Student: The target is an isochorismatase family protein from Hyphomicrobiales. Its site spans a helix and a neighbouring strand and loops, and the binder is an antibody Fv, numbered sequentially along each chain.

Target: MSLPTKLVVVMAFDLADNGELAPAFDAVQFDSEERALRSARDLSRKHHGVIAWSRDAEPNIGEYGPPTTIFQSGEIPDME

Starting binder: VH: QVQLTESGPGLVAPSQSLSITCTVSGFSLDSFDMHWVRQPPGKGLEWLVVIEDDDKKYYNSALKSRLSISKDNSKSQVFLKMNSLQTDDTAMYYCARDDDLQYWGQGTTLTVSS VL: DIELTQSPATLSVTPGDSVSLSCRASQSIYNNLHWYQQKSHESPRLLIKYGVIKDSGIPSRFSGSGSGTDFTLSINSVETEDFGMYFCQQDSRDVYTFGGGTKLEIK

Predicted structure:
Amino acid sequence: MSLPTKLVVVMAFDLADNGELAPAFDAVQFDSEERALRSARDLSRKHHGVIAWSRDAEPNIGEYGPPTTIFQSGEIPDME
Amino acid sequence: QVQLTESGPGLVAPSQSLSITCTVSGFSLDSFDMHWVRQPPGKGLEWLVVIEDDDKKYYNSALKSRLSISKDNSKSQVFLKMNSLQTDDTAMYYCARDDDLQYWGQGTTLTVSS
Amino acid sequence: DIELTQSPATLSVTPGDSVSLSCRASQSIYNNLHWYQQKSHESPRLLIKYGVIKDSGIPSRFSGSGSGTDFTLSINSVETEDFGMYFCQQDSRDVYTFGGGTKLEIK
């Protein structure tokens, strides 16, 4: 019996020269929401916008639950 | 701008406790994470502990029972306390800021010797 | 705790050579790896964050690659100022760890 895992992600965004939001780097994944929150708080002092989110996941079969926002600061793109 | 300066006793005897201080300027300890890292002579870097901007603390697993960390925002100081010192605790001790350890102090040497 | 294994332990090169330094993690750390340079008698200096992103002011000859468990720091055309120690460090877990380091020395 396998247990569901969580996909936990932090993303950061800066304003490009043209004024549009662009990712500061590729999304960073963590194995816990607590670690992701630490990272997101640290990054929020250095970037224009930051979001941390999680969802339940079964990556082997591609099933994902709904996303839950853990942390949000500044401006982020629409994440629908 | 951002400056980190470590200070400590230099020489201590085995089995004693010590406190090492990191004095910071150019930023508030309420807004940034602070780390301690040590380096024995001729050896690599060993991460010791972090105190986050919200006072949460995380410790090196092997040293947790001997370490404590605290800060005083009004003095812009972070304190590392280490109990039950042994000769292999001899090292350069650095404080650093942020999770990616972007800012480092110059370090302070601790020698543990009879 | 996550073990980081750096190899080789020592690289002896002539200025102008291109080199690659390896860091392997005992478990996936995604892209949560940082590289530091430490010259003799100096504090460490952040070079690369999140595996691939150069810190401000780092020369273009430095680049990082990799994710998951296998990471590489590359120096294209080593300069005399580049000799020293290089460390990798992960912050994927609550307990941070460093690799053992690679010494870059003149041949």

Tutor: The target's helix presents Arg35, Arg38, Arg41, Arg45 and Lys46 among acidic Glu34 and Asp42, with nonpolar Phe25, Val28 and Phe30 nearby. Every structure and binding effect here is computed rather than measured.

Student: With the starting binder as the reference, does light-chain Tyr50Asn/Asp91Phe weaken or strengthen binding?

Tutor: It greatly weakens predicted binding. Before the swaps, Tyr50 in CDR-L2 rests against target Phe25 and Val28, and Asp91 in CDR-L3 forms a salt bridge with target Arg35. Losing either the ring or the charge could hurt, but this design has no reliable modelled placement.

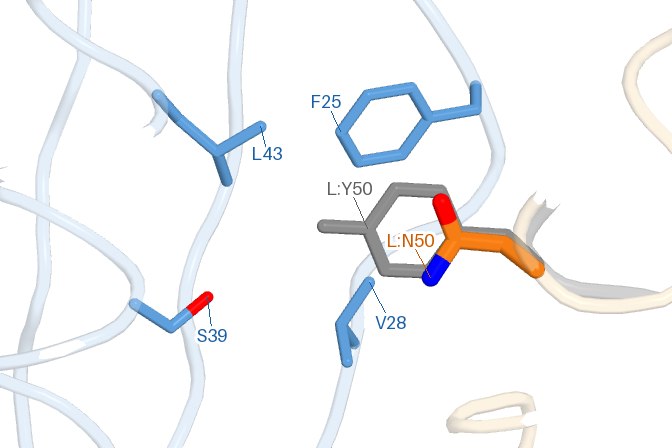
Light-chain Tyr50Asn overlaid on the earlier pose, with the old side chain gray, the new one orange, and target Phe25, Val28, Ser39 and Leu43 blue. Each close-up shows one of several predicted models, with close polar atoms joined by dashes; a bond that most other predictions lack is treated as absent in the text.

Student: Does heavy-chain Asp99Thr bring stronger binding than the reference?

Tutor: No, predicted binding roughly matches it. This CDR-H3 swap trades a salt bridge with target Arg35 and a like-charge approach to target Asp42 for a backbone hydrogen bond to Asp42. Links to target Arg41 and Arg45 also disappear elsewhere, so gains and losses may cancel.

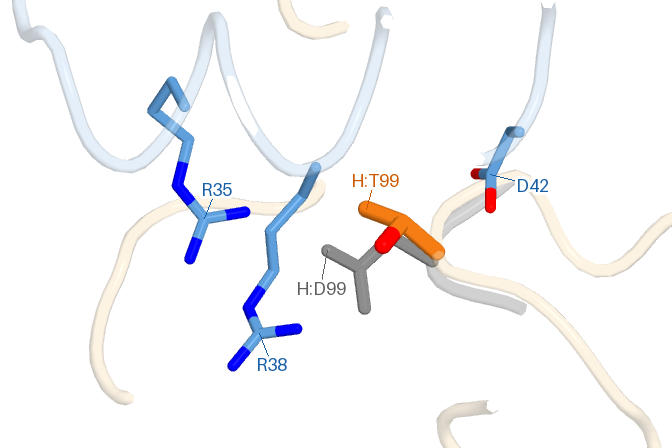
Heavy-chain Asp99Thr near target Arg35, Arg38 and Asp42, with the old binder overlaid on the new pose.

Student: After heavy-chain Phe32Tyr, how well does the antibody bind?

Tutor: Better than before, by prediction, so this becomes the reference. Both rings at this CDR-H1 position lie against target Arg45, and light-chain Ser92 gains a backbone hydrogen bond with target Asp31. Tyrosine's hydroxyl may suit the polar surroundings, though it shows no bond of its own.

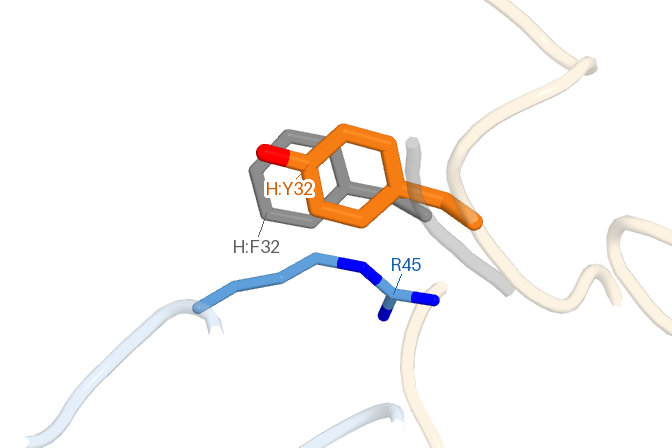
Heavy-chain Phe32Tyr beside target Arg45.

Student: What is your best estimate: does heavy-chain Ser31Trp strengthen, weaken or preserve binding?

Tutor: It weakens it, by this estimate. The CDR-H1 backbone still bonds to target Arg45, and tryptophan adds packing there. However, heavy-chain Asp99 loses a salt bridge to target Arg38 and light-chain Ser92 loses its new bond, which may outweigh that packing.

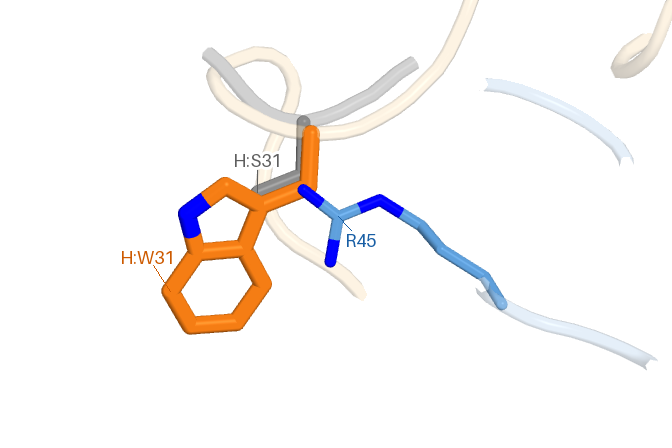
Heavy-chain Ser31Trp beside target Arg45.

Student: Is the heavy-chain Tyr32Val design worse at binding than the reference?

Tutor: Yes, it is predicted to be worse. Valine still touches target Arg45, but light-chain contacts with target Phe25, Asp31 and Arg35 are lost. A broad ring may seat the antibody better than a short, branched side chain.

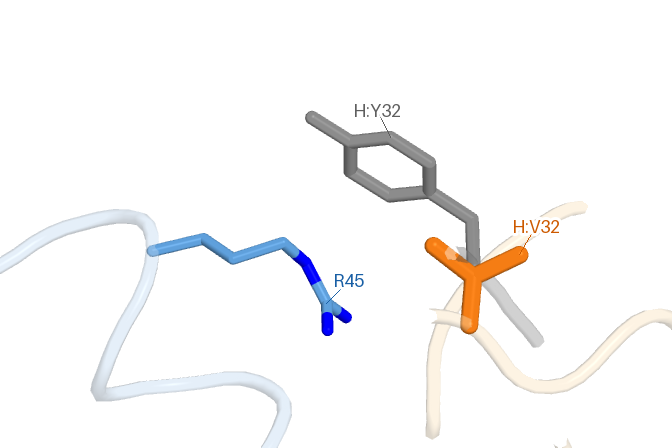
Heavy-chain Tyr32Val beside target Arg45.

Student: Does heavy-chain Tyr32Asn/light-chain Asn31Tyr weaken or strengthen binding?

Tutor: It sharply weakens predicted binding, leaving no dependable pose. It removes the ring against target Arg45, plus a CDR-L1 asparagine that bonds to the backbone of target Ala27 and touches Val28. Either swap could be responsible.

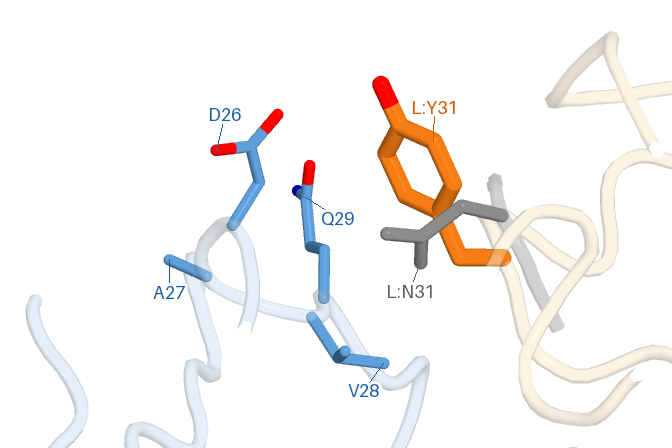
Light-chain Asn31Tyr near target Asp26, Ala27, Val28 and Gln29.

Student: Does light-chain Val52Phe bring stronger binding than the reference?

Tutor: Yes, stronger binding is predicted, and the swap is carried forward. Valine in CDR-L2 has no consistent target contact, whereas phenylalanine reaches target Asp26 and Val28, plausibly burying more surface. Nearby hydrogen bonds rearrange, and heavy-chain Gln102 gains one to target Lys46.

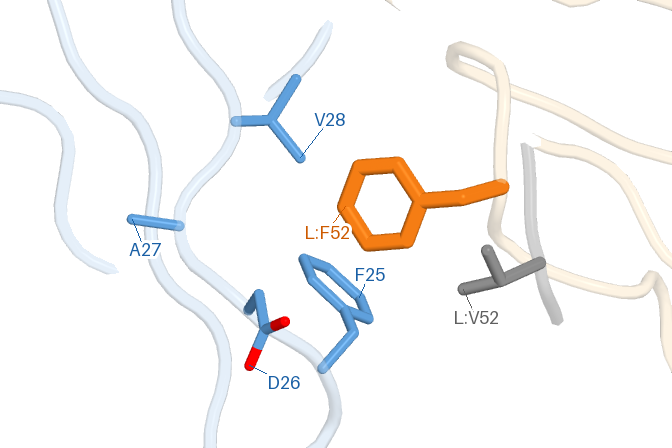
Light-chain Val52Phe near target Phe25, Asp26, Ala27 and Val28.

Student: After light-chain Asp55Glu, how well does it bind?

Tutor: About as well as before, by prediction. Neither acid at this CDR-L2 position steadily engages the target, so the extra length probably changes little.

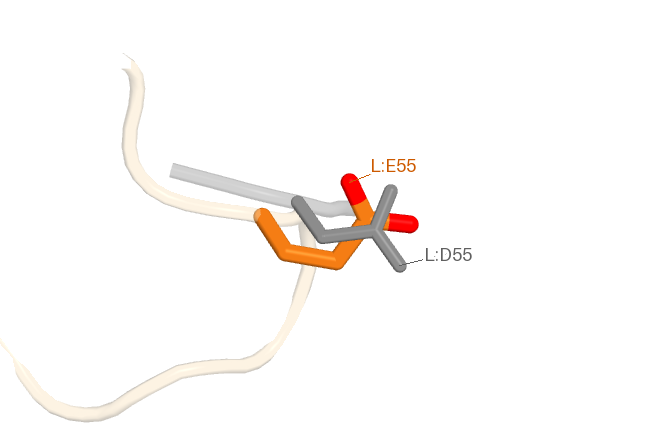
Light-chain Asp55Glu, with no target residue close enough to draw.

Student: Would you estimate that heavy-chain Asp99Thr/light-chain Asn32Ser strengthens, weakens or preserves binding?

Tutor: It strengthens it greatly, by this estimate, and becomes the reference. Heavy-chain Asp99 pairs with target Arg35 and Arg38 but sits near negative Asp42. Neutral threonine lies against Arg38 and hydrogen-bonds to Asp42, while heavy-chain Glu52 and Asp53 pick up salt bridges to those arginines. In CDR-L1, serine only grazes target Phe30, where asparagine packs. Relief of repulsion may help, but Asp99Thr alone makes little difference earlier, so the gain may depend on Ser32 or the swaps kept since.

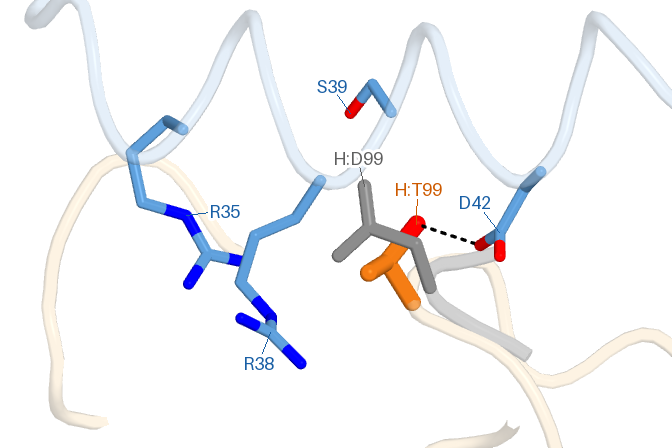
Heavy-chain Asp99Thr near target Arg35, Arg38, Ser39 and Asp42.

Student: Is the heavy-chain Asp53Glu design worse at binding than the reference?

Tutor: No, they are predicted to be comparable. The longer CDR-H2 acid keeps target Arg41 and exchanges Arg38 for Arg45, while heavy-chain Asp54 takes up Arg38. Charge pairing seems simply redistributed.

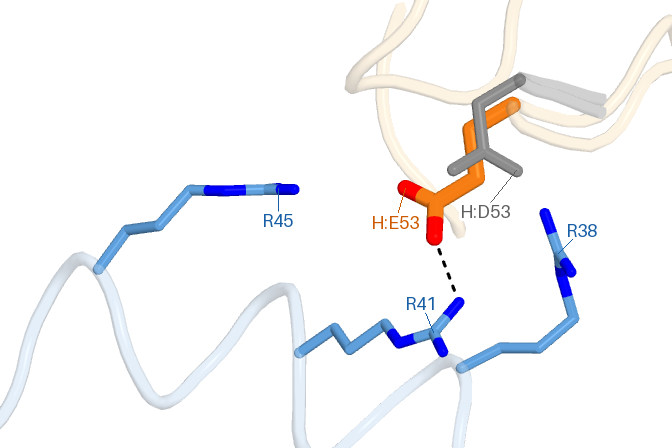
Heavy-chain Asp53Glu near target Arg38, Arg41 and Arg45.

Student: Does heavy-chain Asp33Gly/light-chain Ser32His weaken or strengthen binding?

Tutor: Predicted binding is far weaker, and no trustworthy pose emerges. Glycine removes a CDR-H1 salt bridge to target Arg38 and may loosen the loop, while histidine may crowd target Phe30. Their effects cannot be separated.

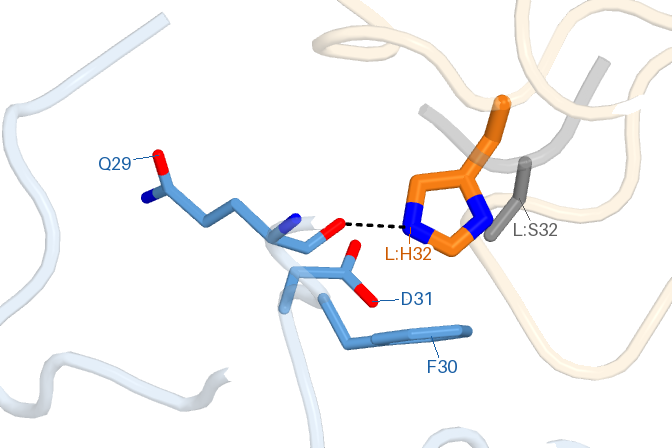
Light-chain Ser32His near target Gln29, Phe30 and Asp31.

Student: Does light-chain Asp91Gly/Arg93Asp bring stronger binding?

Tutor: No, computed binding is level with the reference. In CDR-L3, position 91 only brushes target Arg35 before and after, and position 93 gives up its salt bridge to target Asp31. A new bridge from heavy-chain Asp54 to target Arg38 may compensate.

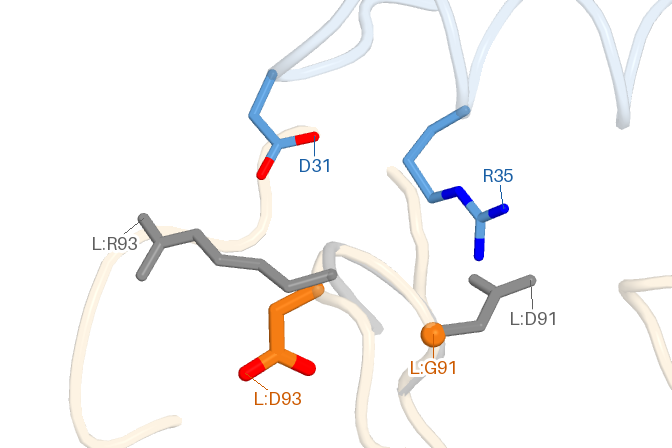
Light-chain Asp91Gly/Arg93Asp near target Asp31 and Arg35.

Student: After heavy-chain Asp53Asn/light-chain Ile53Met, how well does it bind?

Tutor: Less well than before, by prediction. Asparagine replaces salt bridges to target Arg38 and Arg41 with a hydrogen bond to Arg41, while methionine in CDR-L2 keeps isoleucine's contact with target Phe25. The lost charge is a plausible cause, though neither swap appears alone.

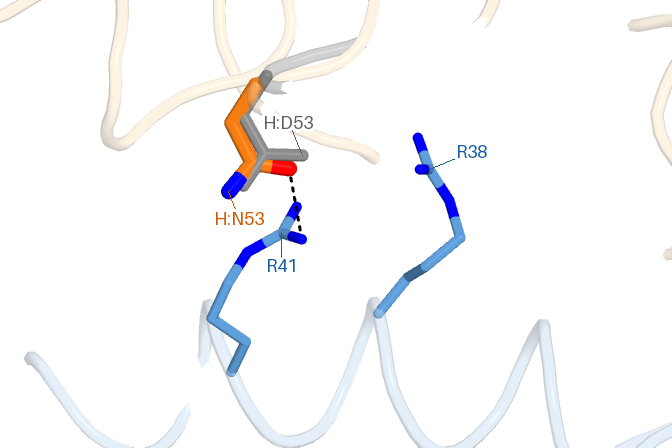
Heavy-chain Asp53Asn near target Arg38 and Arg41.

Student: On the present reference, would you estimate that heavy-chain Ser31Trp strengthens, weakens or preserves binding?

Tutor: It preserves it, by this estimate. Serine now hardly reaches target Arg45, and tryptophan restores the backbone hydrogen bond without clear benefit. The same swap hurts earlier, so its effect appears to depend on the surrounding interface.

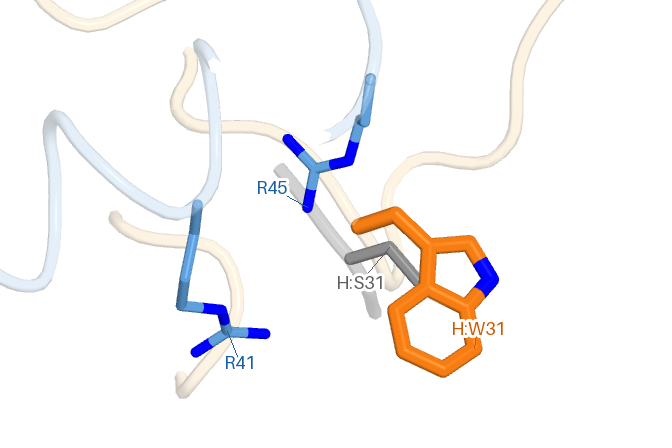
Heavy-chain Ser31Trp near target Arg41 and Arg45.

Student: Is the heavy-chain Glu52Trp design worse at binding than the reference?

Tutor: No, the predictions are comparable. This CDR-H2 glutamate pairs with target Arg35 and Arg38 but lies near Glu34. Tryptophan rests against target Glu34 and Arg38, so packing and reduced repulsion may offset the lost bridges.

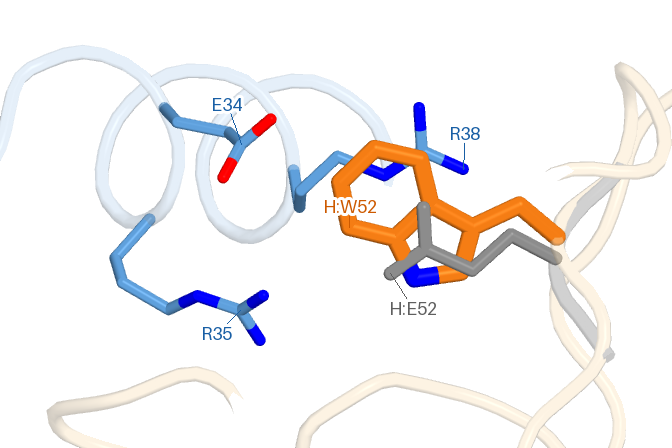
Heavy-chain Glu52Trp near target Glu34, Arg35 and Arg38.

Student: Does heavy-chain Ser31Val/light-chain Tyr50Phe weaken or strengthen binding?

Tutor: Neither; modelled binding is steady. Valine adds packing against target Arg45. Phenylalanine still covers target Val28, Phe30 and Ser39 but loses the hydrogen bond to Ser39, suggesting that the ring matters more than its hydroxyl.

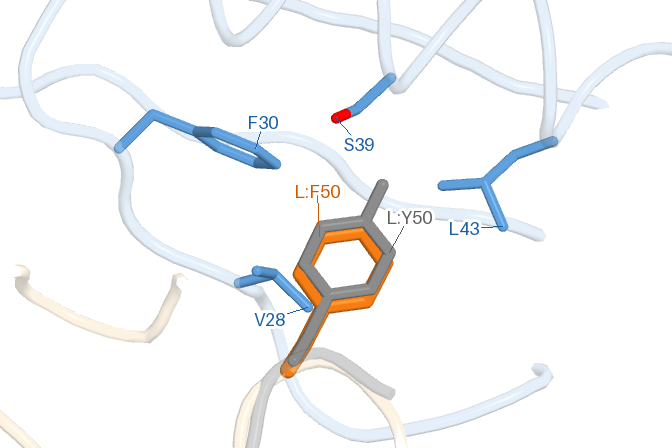
Light-chain Tyr50Phe near target Val28, Phe30, Ser39 and Leu43.

Student: Does heavy-chain Tyr58Asn/light-chain Arg93Tyr bring stronger binding?

Tutor: No, expected binding about matches the reference. Heavy-chain position 58 in CDR-H2 loses only a glancing contact with target Glu34. At light-chain 93, packing and a backbone hydrogen bond to target Asp31 replace the salt bridge, apparently an even trade.

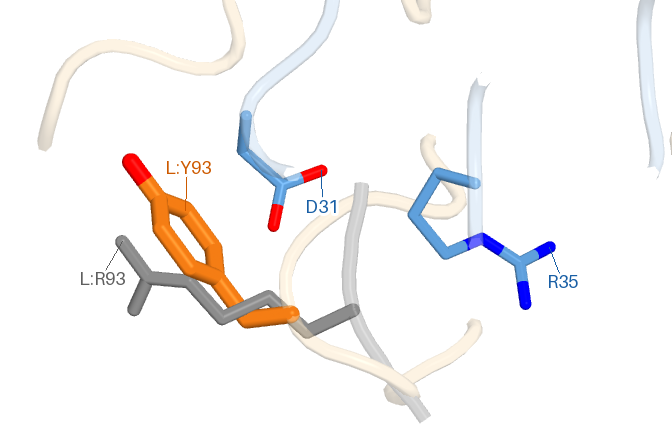
Light-chain Arg93Tyr near target Asp31 and Arg35.

Student: Which design is best overall?

Tutor: The one carrying heavy-chain Phe32Tyr/Asp99Thr and light-chain Asn32Ser/Val52Phe. It is predicted to bind far better than the start, with a confidently modelled interface.

Final binder: VH: QVQLTESGPGLVAPSQSLSITCTVSGFSLDSYDMHWVRQPPGKGLEWLVVIEDDDKKYYNSALKSRLSISKDNSKSQVFLKMNSLQTDDTAMYYCARDTDLQYWGQGTTLTVSS VL: DIELTQSPATLSVTPGDSVSLSCRASQSIYNSLHWYQQKSHESPRLLIKYGFIKDSGIPSRFSGSGSGTDFTLSINSVETEDFGMYFCQQDSRDVYTFGGGTKLEIK

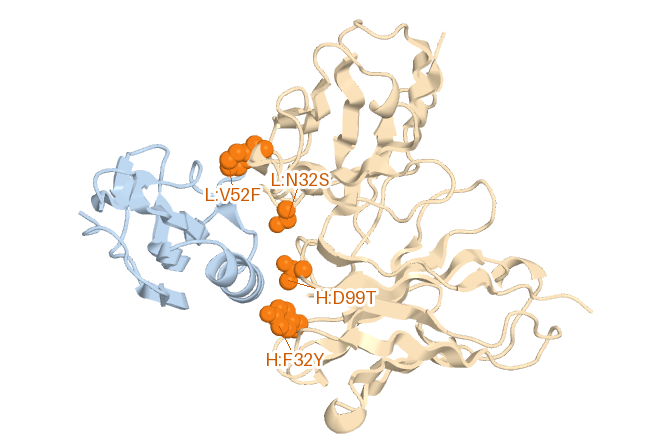
The final complex, with the target pale blue, the binder pale orange and side chains that differ from the start as orange spheres.

Student: What does this target want from a binder?

Tutor: The predictions favor acids at heavy-chain 33 and 53, facing target Arg38 and Arg41, though the evidence against removing them comes from paired swaps. Beside target Asp42, they favor neutral threonine at heavy-chain 99, accompanied by small serine at light-chain 32. They also favor aromatic rings: tyrosine at heavy-chain 32 against target Arg45, and tyrosine or phenylalanine at light-chain 50 with phenylalanine at light-chain 52 over the patch around target Val28.

Heavy-chain 52 and 58 and light-chain 55 and 93 tolerate the swaps tried. The predictions discourage shrinking heavy-chain 32, and combinations that strip an interface ring or acid while adding bulk at light-chain 31, 32 or 91.